Biochemist: The target is a peptidoglycan-binding protein from Streptomyces, possibly just one domain of it. Where is the site?

Structural biologist: On a surface of helices and neighbouring loops, which an antibody Fv approaches with both chains. All structures and effects here are computed, coming from comparisons of modelled interfaces, and none is measured.

Biochemist: The target sequence is: MASDVCNFTNQRPRLERGSSGAAVQQAQCYLNSSLTGDGLDVDGEFGPVTEKALRRFQGCADITVDGICGAQTWSHLTLWANGPDFAC

The starting Fv is: VH: EVQLVESGGALVQPGRSLRLSCAASGFTFSKYDMHWVRQAPGKGLEWVSGILIKGAPIGYADSVKGRFTISRDNAKNSLYLQVNSLRAEDTALYYCVKDDKPRYYPGQYGLLLDYWGQGTLVTVSS VL: DIVMTQFPLSLPVTPGEPASISCRSSQSLGQSSGKSYLDWYLQKPGQSPQLLIYLASNRFSGVPDRFSGSGSGTDFTLKISRVEAEDVGVYYCMQDYDDPTFGQGTRLEIK

A model of the two together, with the target as the first chain:
């Protein structure tokens, strides 16, 4: 936790389109560290753009592509975001 | 140079199915999202569907959800669109489109419709 | 799908005069930063579409500075300060906030 690149919350709830709050900010921060490009606004609103980024991450990480941030997705986001490379 | 060659368009009766194909060359196909965009005769553009680099669909236009299925085969440098339960309003020229956004601004989640095939015509008529 | 409505549908213009094209979306296209996922494309006769403006107001590389985009939320405008003959074609707004949808197009013609 002390060396995590993203420090909005330690909570890892299931997130999907319509979710809001610090856990969404955490996922957005992880997505920005896992994918190349200009990134997402880290605004805590899980809208269509956040879902697009999540689906792209899921595809590049070779996990289930459903646009839902569950346990599998949290685990892979944490790994890629804190690693030296982008998932894509 | 980049080439996108569509095939599979035909004149068919309503309710029938077609499989549209796009053969890609001149670039590393597996590094780019791909899209189908259609244009009815004398009408505007309609995005139909897109597909991520590893084969998960980006999505489908509401007008085709449940009837069309996008897929790709990166080993064959090919993009596909299975078009089922065809209706008169599906009559259009169907373009295979390379998404060049990664070349210009990586990580943005949208379309850059810079490389188009010549299209394959689907005509749905009774 | 988000519905995009353009006005006008036909726009005859005298060369050298300004032009303005409006686009309205059925839902807000913005995030909290003010970023709006609205692009403008031009389809010149016989050509594939080309990007003019992305994120409502940013000119794409190589696009002349006579083109400008503005707007936020649901209301967007493309302006051409001085129309040139090469600007003829059909202009489309496209939202990329959710699954992409185009406006119906605005045909710009020289009169």
């Amino acid at each position: 936790m002390a060396s995590d690149v993203c420090n909005f919350t330690n909570q890892r709830p299931r997130l999907e389109r319509g979710s809001s709050g610090a856990a969404v900010q955490q996922a957005q921060c992880y997505l920005n560290s896992s994918l190349t490009g200009d990134g997402l606004d880290v605004d805590g609103e899980f809208g269509p753009v956040t879902e697009k980024a999540l689906r792209r991450f899921q595809g590049c990480a070779d996990i289930t592509v459903d646009g839902i941030c569950g346990a599998q997705t949290w685990s892979h986001l944490t790994l890629w975001a804190n690693g030296p490379d982008f998932a894509c | 140079e980049v080439q996108l060659v569509e095939s599979g368009g035909a004149l068919v009766q309503p309710g029938r199915s077609l499989r549209l194909s796009c053969a890609a060359s001149g670039f590393t196909f597996s590094k780019y999202d791909m899209h189908w965009v259609r244009q009815a005769p004398g009408k505007g553009l309609e995005w139909v569907s897109g597909i991520l680099i590893k084969g998960a669909p980006i999505g489908y236009a509401d007008s085709v959800k449940g009837r069309f299925t996008i897929s790709r085969d990166n080993a064959k440098n090919s993009l596909y669109l299975q078009v089922n339960s065809l209706r008169a309003e599906d009559t259009a020229l169907y373009y295979c489109v390379k998404d060049d956004k990664p070349r210009y601004y990586p990580g943005q989640y949208g379309l850059l419709l810079d490389y188009w095939g010549q299209g394959t015509l689907v005509t749905v008529s009774s | 799908d988000i519905v995009m409505t353009q006005f006008p549908l036909s726009l005859p213009v005298t060369p050298g005069e300004p032009a303005s094209i409006s686009c309205r979306s059925s839902q807000s296209l913005g995030q909290s930063s003010g970023k709006s996922y609205l692009d403008w494309y031009l389809q010149k006769p016989g050509q594939s579409p080309q990007l003019l403006i992305y994120l409502a107001s940013n000119r794409f590389s190589g696009v002349p500075d006579r083109f400008s985009g503005s707007g936020s939320g649901t209301d967007f405008t493309l302006k051409i300060s001085r129309v040139e003959a090469e600007d003829v074609g059909v202009y489309y707004c496209m939202q990329d906030y959710d699954d992409p949808t185009f406006g119906q197009g605005t045909r710009l013609e020289i009169k």

Structural biologist: Numbering is sequential along each chain. Antibody residues carry VH or VL, and all others belong to the target. Each round is compared with the reference, the best design so far.

Biochemist: With serine in place of VH Asp33 and threonine in place of VH Leu52, is binding tightened or loosened?

Structural biologist: Greatly loosened, by the look of the prediction. VH Asp33 in CDR-H1 had a salt bridge to Arg56, and VH Leu52 in CDR-H2 lay against the same arginine. The variant cannot be placed reliably, so its contacts are unknown. Removing both charge pairing and nonpolar cover from one arginine is a plausible cause.

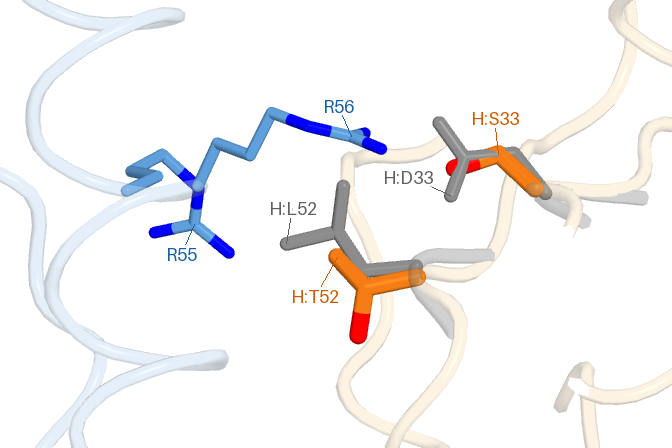
Threonine in place of VH Leu52 and serine in place of VH Asp33, overlaid on the earlier pose, with old side chains gray, new ones orange, and target Arg55 and Arg56 blue. Dashes in these pictures mark polar contacts in a single prediction; the discussion ignores those that don't recur across predictions.

Biochemist: Will the target be bound less tightly with glutamate in place of VH Asp33 and arginine in place of VH Lys101?

Structural biologist: No, more tightly, as modelled. The longer VH Glu33 keeps the salt bridge to Arg56. VH Arg101 in CDR-H3 comes near Arg56, where the lysine had no stable contact, though like charges hardly explain a gain. VH Tyr109 adds packing with Gly39, Leu40 and Val49, while VH Ile53 leaves Cys60. The credit cannot be divided, and both mutations enter the reference.

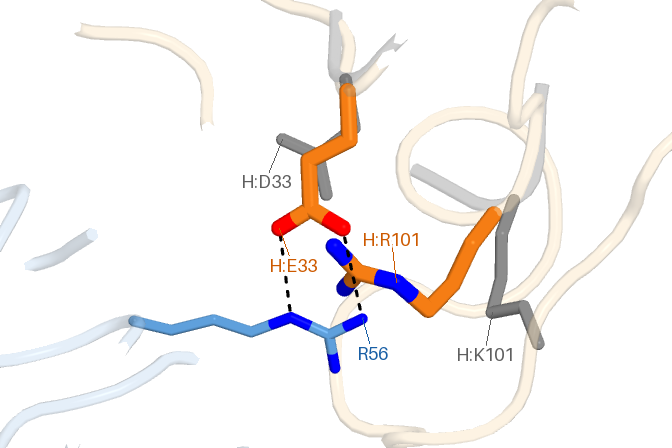
Glutamate in place of VH Asp33 and arginine in place of VH Lys101, with target Arg56.

Biochemist: What happens to binding with tryptophan in place of VH Arg101 and glutamine in place of VL Asp98?

Structural biologist: It is predicted to go down. The tryptophan nestles against Leu35, Arg56 and Cys88, but the neutral glutamine in CDR-L3 gives up the aspartate's salt bridge to Arg17 and only grazes Pro48. VL Ser32 also loses its hydrogen bonds to Asp41. These polar losses may outweigh the new packing.

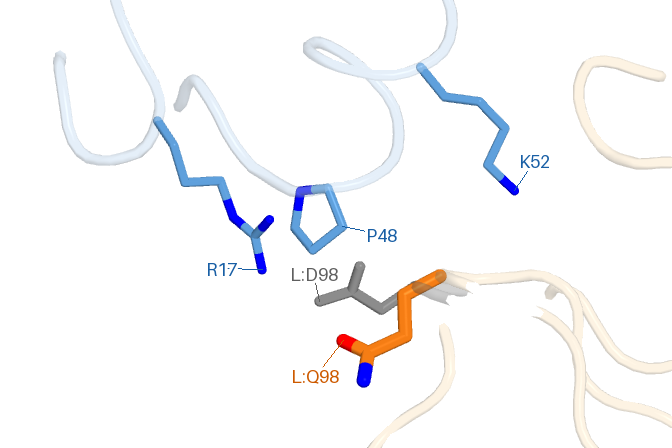
Glutamine in place of VL Asp98, with target Arg17, Pro48 and Lys52.

Biochemist: Predict how glutamine in place of VH Leu52 affects complex formation.

Structural biologist: It is predicted to be disfavoured. The leucine rested on Arg55 and Arg56, whereas glutamine meets Val65 instead. Hydrogen bonds from VH Lys54 to the Cys60 backbone and from the VH Pro57 backbone to Arg55 disappear. Arginine has a long hydrocarbon stem, which probably suits a nonpolar neighbour here.

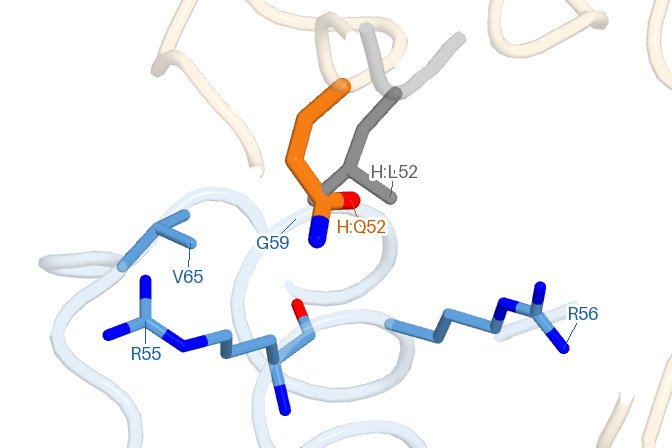
Glutamine in place of VH Leu52, with target Arg55, Arg56, Gly59 and Val65.

Biochemist: Suppose someone swaps in isoleucine in place of VH Ala56 and valine in place of VL Tyr37. Is that an upgrade?

Structural biologist: No, a predicted downgrade. Isoleucine touches Val65 just as alanine did, while the short valine in CDR-L1 scarcely reaches Val49, which the tyrosine covered. New polar contacts form with Arg56 and Asp38, but VH Lys54 loses its bond to Cys60. I suspect the missing ring, though neither mutation is seen alone.

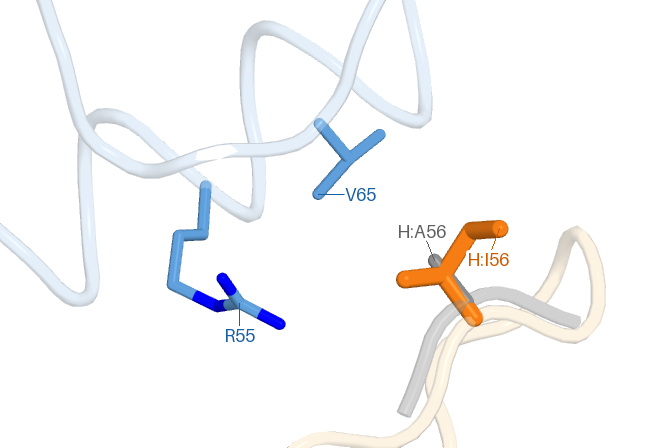
Isoleucine in place of VH Ala56, with target Arg55 and Val65.

Biochemist: With lysine in place of VH Arg101 and aspartate in place of VL Ser33, would you call it a stronger or weaker binder?

Structural biologist: Much weaker, by prediction. The lysine stays near Arg56, as the arginine did. In CDR-L1, the serine bonded to Asp41 through both backbone and side chain; aspartate merely leans against it, and VL Ser32 loses a backbone bond there too. Replacing a hydrogen-bond donor with an acid beside another acid is the likelier problem.

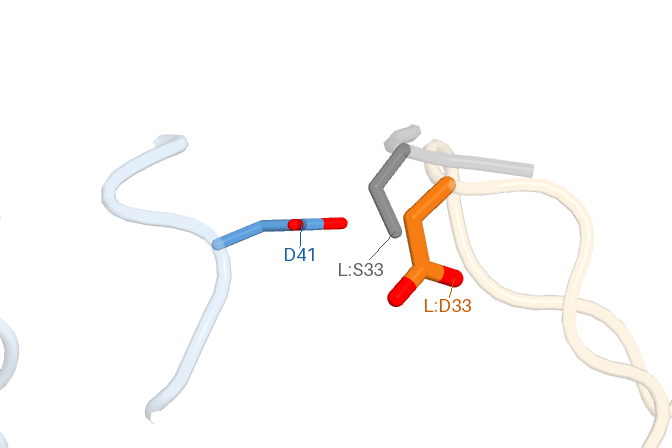
Aspartate in place of VL Ser33, with target Asp41.

Biochemist: Does histidine in place of VL Gln31 tighten or loosen binding?

Structural biologist: The model suggests it loosens it. Glutamine spanned Asp41 and Val49. Histidine keeps only Asp41, and VL Ser33 loses both hydrogen bonds to that residue. The stiffer ring may unsettle CDR-L1.

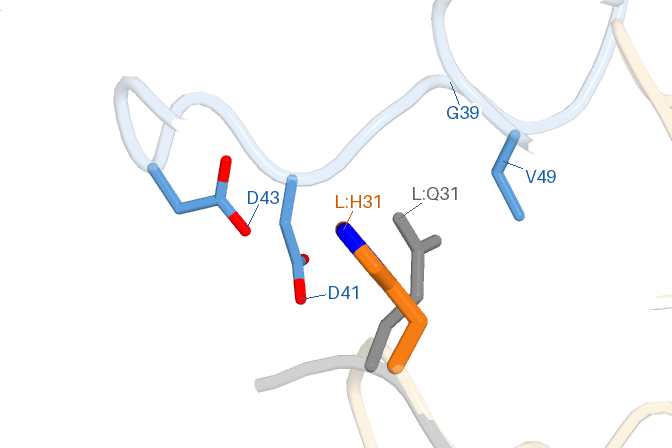
Histidine in place of VL Gln31, with target Gly39, Asp41, Asp43 and Val49.

Biochemist: Will the target be held less tightly with arginine in place of VL Gln31?

Structural biologist: Yes, far less tightly in the prediction. Despite the nearby Asp41, arginine finds no lasting contact, and VH Tyr109 comes away from Gly39, Leu40 and Val49. Together with histidine, this suggests that glutamine's fit matters more than offering an opposite charge.

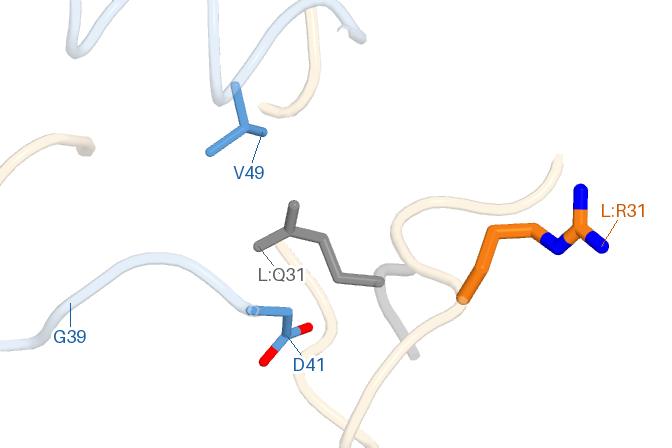
Arginine in place of VL Gln31, with target Gly39, Asp41 and Val49.

Biochemist: What happens to binding with serine in place of VL Tyr97?

Structural biologist: It is expected to fall sharply. This CDR-L3 tyrosine lay across Pro48 and Val49, a nonpolar patch on a helix. Serine only brushes them, presumably too small and polar to cover that surface.

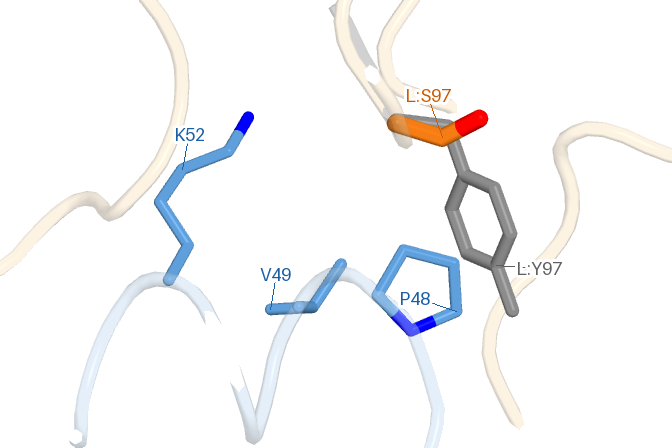
Serine in place of VL Tyr97, with target Pro48, Val49 and Lys52.

Biochemist: Predict the effect of phenylalanine in place of VL Tyr97 on complex formation.

Structural biologist: It is predicted to be essentially unaffected. Phenylalanine covers Pro48 and Val49 as tyrosine did, so the ring seems to do the work and the hydroxyl looks dispensable. The reference keeps tyrosine.

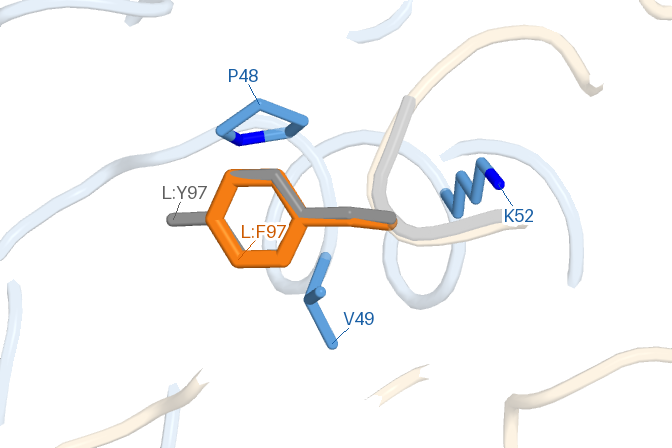
Phenylalanine in place of VL Tyr97, with target Pro48, Val49 and Lys52.

Biochemist: Suppose we have aspartate in place of VH Glu33 and glutamate in place of VH Arg101. An upgrade?

Structural biologist: No, a computed downgrade. Aspartate still pairs with Arg56. The glutamate removes a like charge from beside that arginine but gains no partner, and VH Tyr109 slips off Val49. The contacts explain little, although adding acid near Arg56 is evidently no guarantee of a gain.

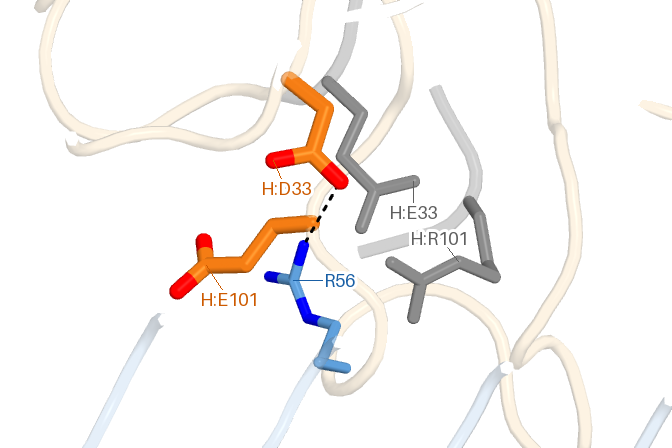
Aspartate in place of VH Glu33 and glutamate in place of VH Arg101, with target Arg56.

Biochemist: With valine in place of VH Arg101 and glutamate in place of VH Tyr105, is the binder stronger or weaker?

Structural biologist: Stronger, as predicted. Valine has no persistent target contact. VH Glu105 bonds to Thr36 through its backbone, where the tyrosine had no stable partner. VH Ile53 gains Cys88, VH Tyr109 loses Val49, and VH Arg103 moves close to Arg56. Since the new bond uses backbone, the benefit may lie in how CDR-H3 sits. Both mutations join the reference.

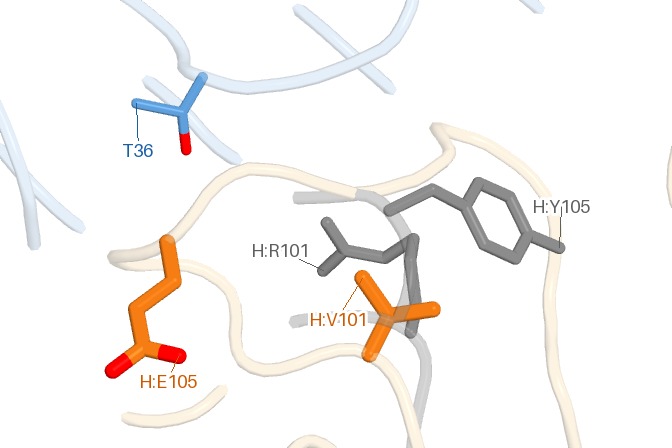
Glutamate in place of VH Tyr105 and valine in place of VH Arg101, with the old binder overlaid on the new pose beside target Thr36.

Biochemist: With threonine in place of VH Ile53 and leucine in place of VL Gly30, is binding tightened or loosened?

Structural biologist: Loosened, going by the model. Isoleucine packed against Cys88, while the smaller, more polar threonine only skims Cys60. Neither glycine nor leucine engages the target steadily. VL Ser32 gains a bond to Asp43, but VH Lys54 loses its salt bridge to Asp62 and VL Gln31 leaves Asp41. Either loop could be responsible.

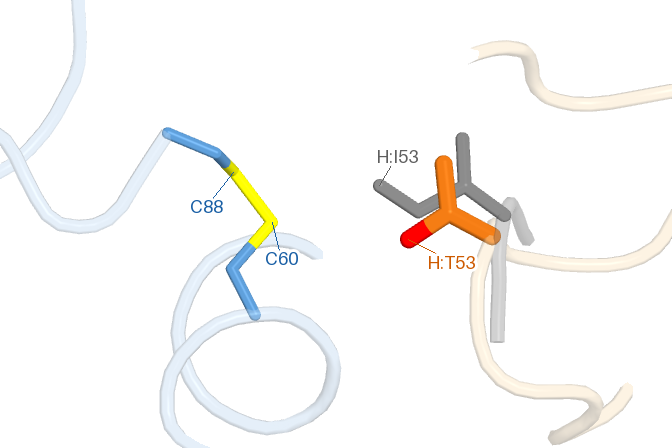
Threonine in place of VH Ile53, with target Cys60 and Cys88.

Biochemist: Will the target be bound less tightly with phenylalanine in place of VH Tyr104 and leucine in place of VL Tyr97?

Structural biologist: Yes, much less tightly, as computed. VH Tyr104 rested on Ala87 and Cys88; phenylalanine leaves them and just grazes Thr36. Leucine hardly reaches Pro48 and Val49. That fits a need for a ring there, though the VH mutation may share the cost.

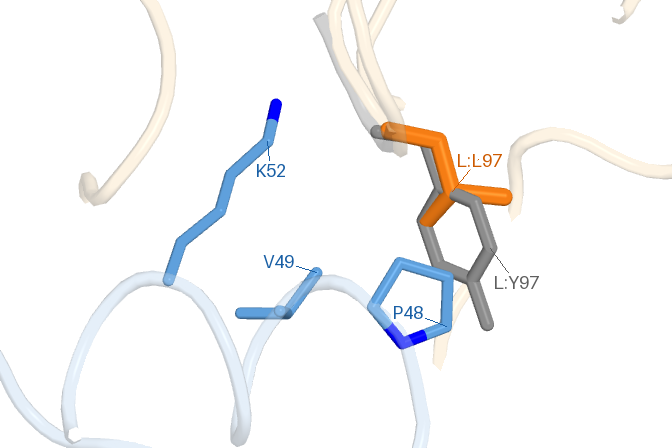
Leucine in place of VL Tyr97, with target Pro48, Val49 and Lys52.

Biochemist: What happens to binding with glutamine in place of VH Ile58?

Structural biologist: It is predicted to go up, and this becomes the reference. At the edge of the interface, this CDR-H2 isoleucine brushed Arg55, and glutamine brushes both Arg55 and Arg56. An amide may suit those charged surroundings, but such faint contacts do not explain the gain.

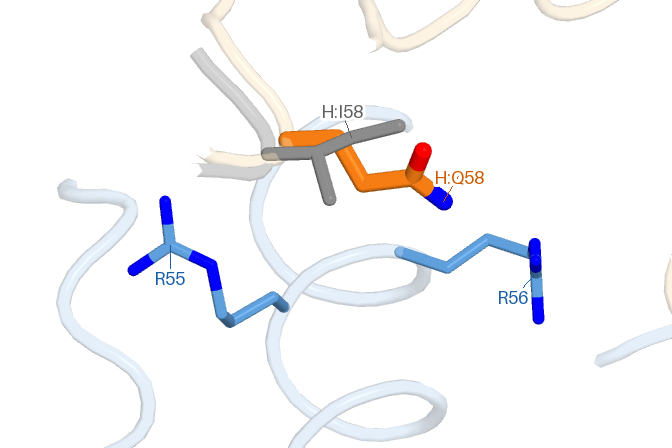
Glutamine in place of VH Ile58, with target Arg55 and Arg56.

Biochemist: Predict how proline in place of VH Arg103 affects complex formation.

Structural biologist: It is predicted to be strongly disfavoured. Despite their shared charge, this CDR-H3 arginine packed against Arg56, also touching Cys88 and bonding to the Thr36 backbone. Proline keeps none of this, and VH Glu105 loses its bond to Thr36. Proline lacks the reach and may also distort the loop.

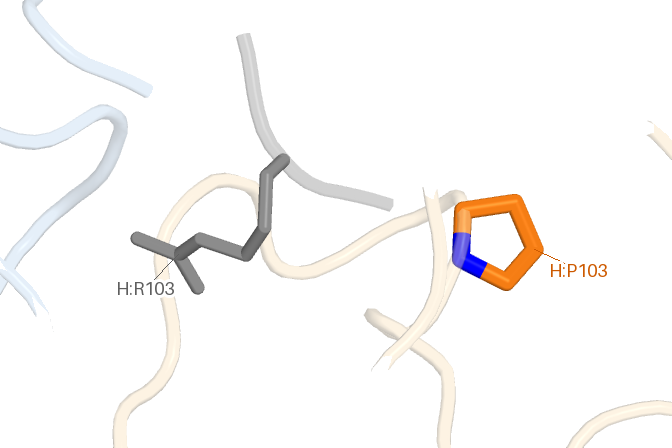
Proline in place of VH Arg103, with the old binder overlaid on the new pose and no target residue near enough to draw.

Biochemist: Suppose someone swaps in phenylalanine in place of both VH Leu52 and VL Tyr37. Is that an upgrade?

Structural biologist: No, the prediction is more of a wash. VH Phe52 extends the leucine's contact with Arg56 to Lys52 and Arg55, and VL Phe37 still covers Val49. VL Lys35 gains a salt bridge to Asp41, but VL Asp96 and VL Asp98 lose backbone bonds to Lys52. Gains and losses may cancel, and the reference stays.

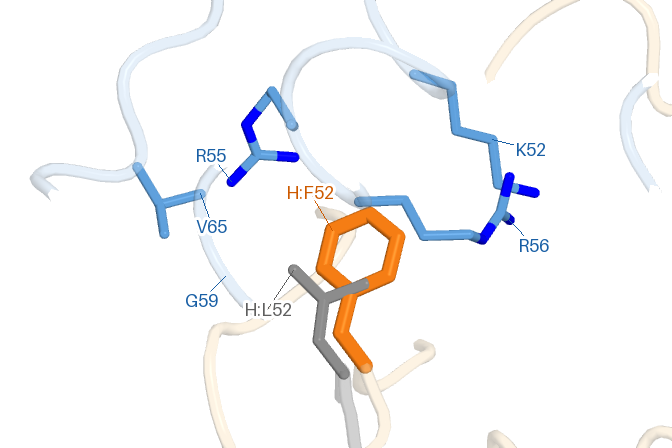
Phenylalanine in place of VH Leu52, with target Lys52, Arg55, Arg56, Gly59 and Val65.

Biochemist: Which design is best overall?

Structural biologist: The one carrying VH Glu33, VH Gln58, VH Val101 and VH Glu105, with VL unchanged. It is predicted to bind far better than the start, with a confidently modelled interface.

Its sequence is: VH: EVQLVESGGALVQPGRSLRLSCAASGFTFSKYEMHWVRQAPGKGLEWVSGILIKGAPQGYADSVKGRFTISRDNAKNSLYLQVNSLRAEDTALYYCVKDDVPRYEPGQYGLLLDYWGQGTLVTVSS VL: DIVMTQFPLSLPVTPGEPASISCRSSQSLGQSSGKSYLDWYLQKPGQSPQLLIYLASNRFSGVPDRFSGSGSGTDFTLKISRVEAEDVGVYYCMQDYDDPTFGQGTRLEIK

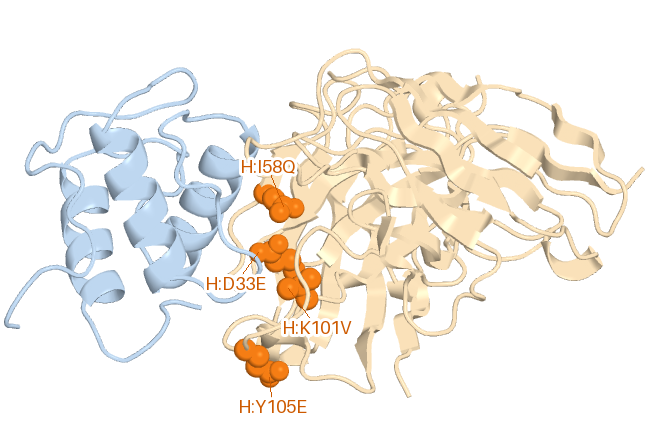
The whole final complex, with the target pale blue, the binder pale orange and side chains that differ from the start as orange spheres.

Biochemist: So what does this target want from a binder?

Structural biologist: The predictions favour an acid at VH position 33 and a nonpolar side chain at VH 52, both meeting Arg56, with glutamine nearby at VH 58. Pro48 and Val49 call for an aromatic ring at VL 97, and probably at VL 37. Around Asp41, they favour glutamine at VL 31 and hydrogen-bonding serines at VL 32 and 33. Arginine at VH 103 helps hold CDR-H3 against Thr36 and Cys88.

Judging only from paired mutations, they also favour valine at VH 101 with glutamate at VH 105, and keeping VH Ile53, VH Tyr104 and the salt bridge from VL Asp98 to Arg17. They argue against shrinking the rings over Val49, a polar residue at VH 52, histidine or arginine at VL 31, proline at VH 103 and, probably, an acid facing Asp41.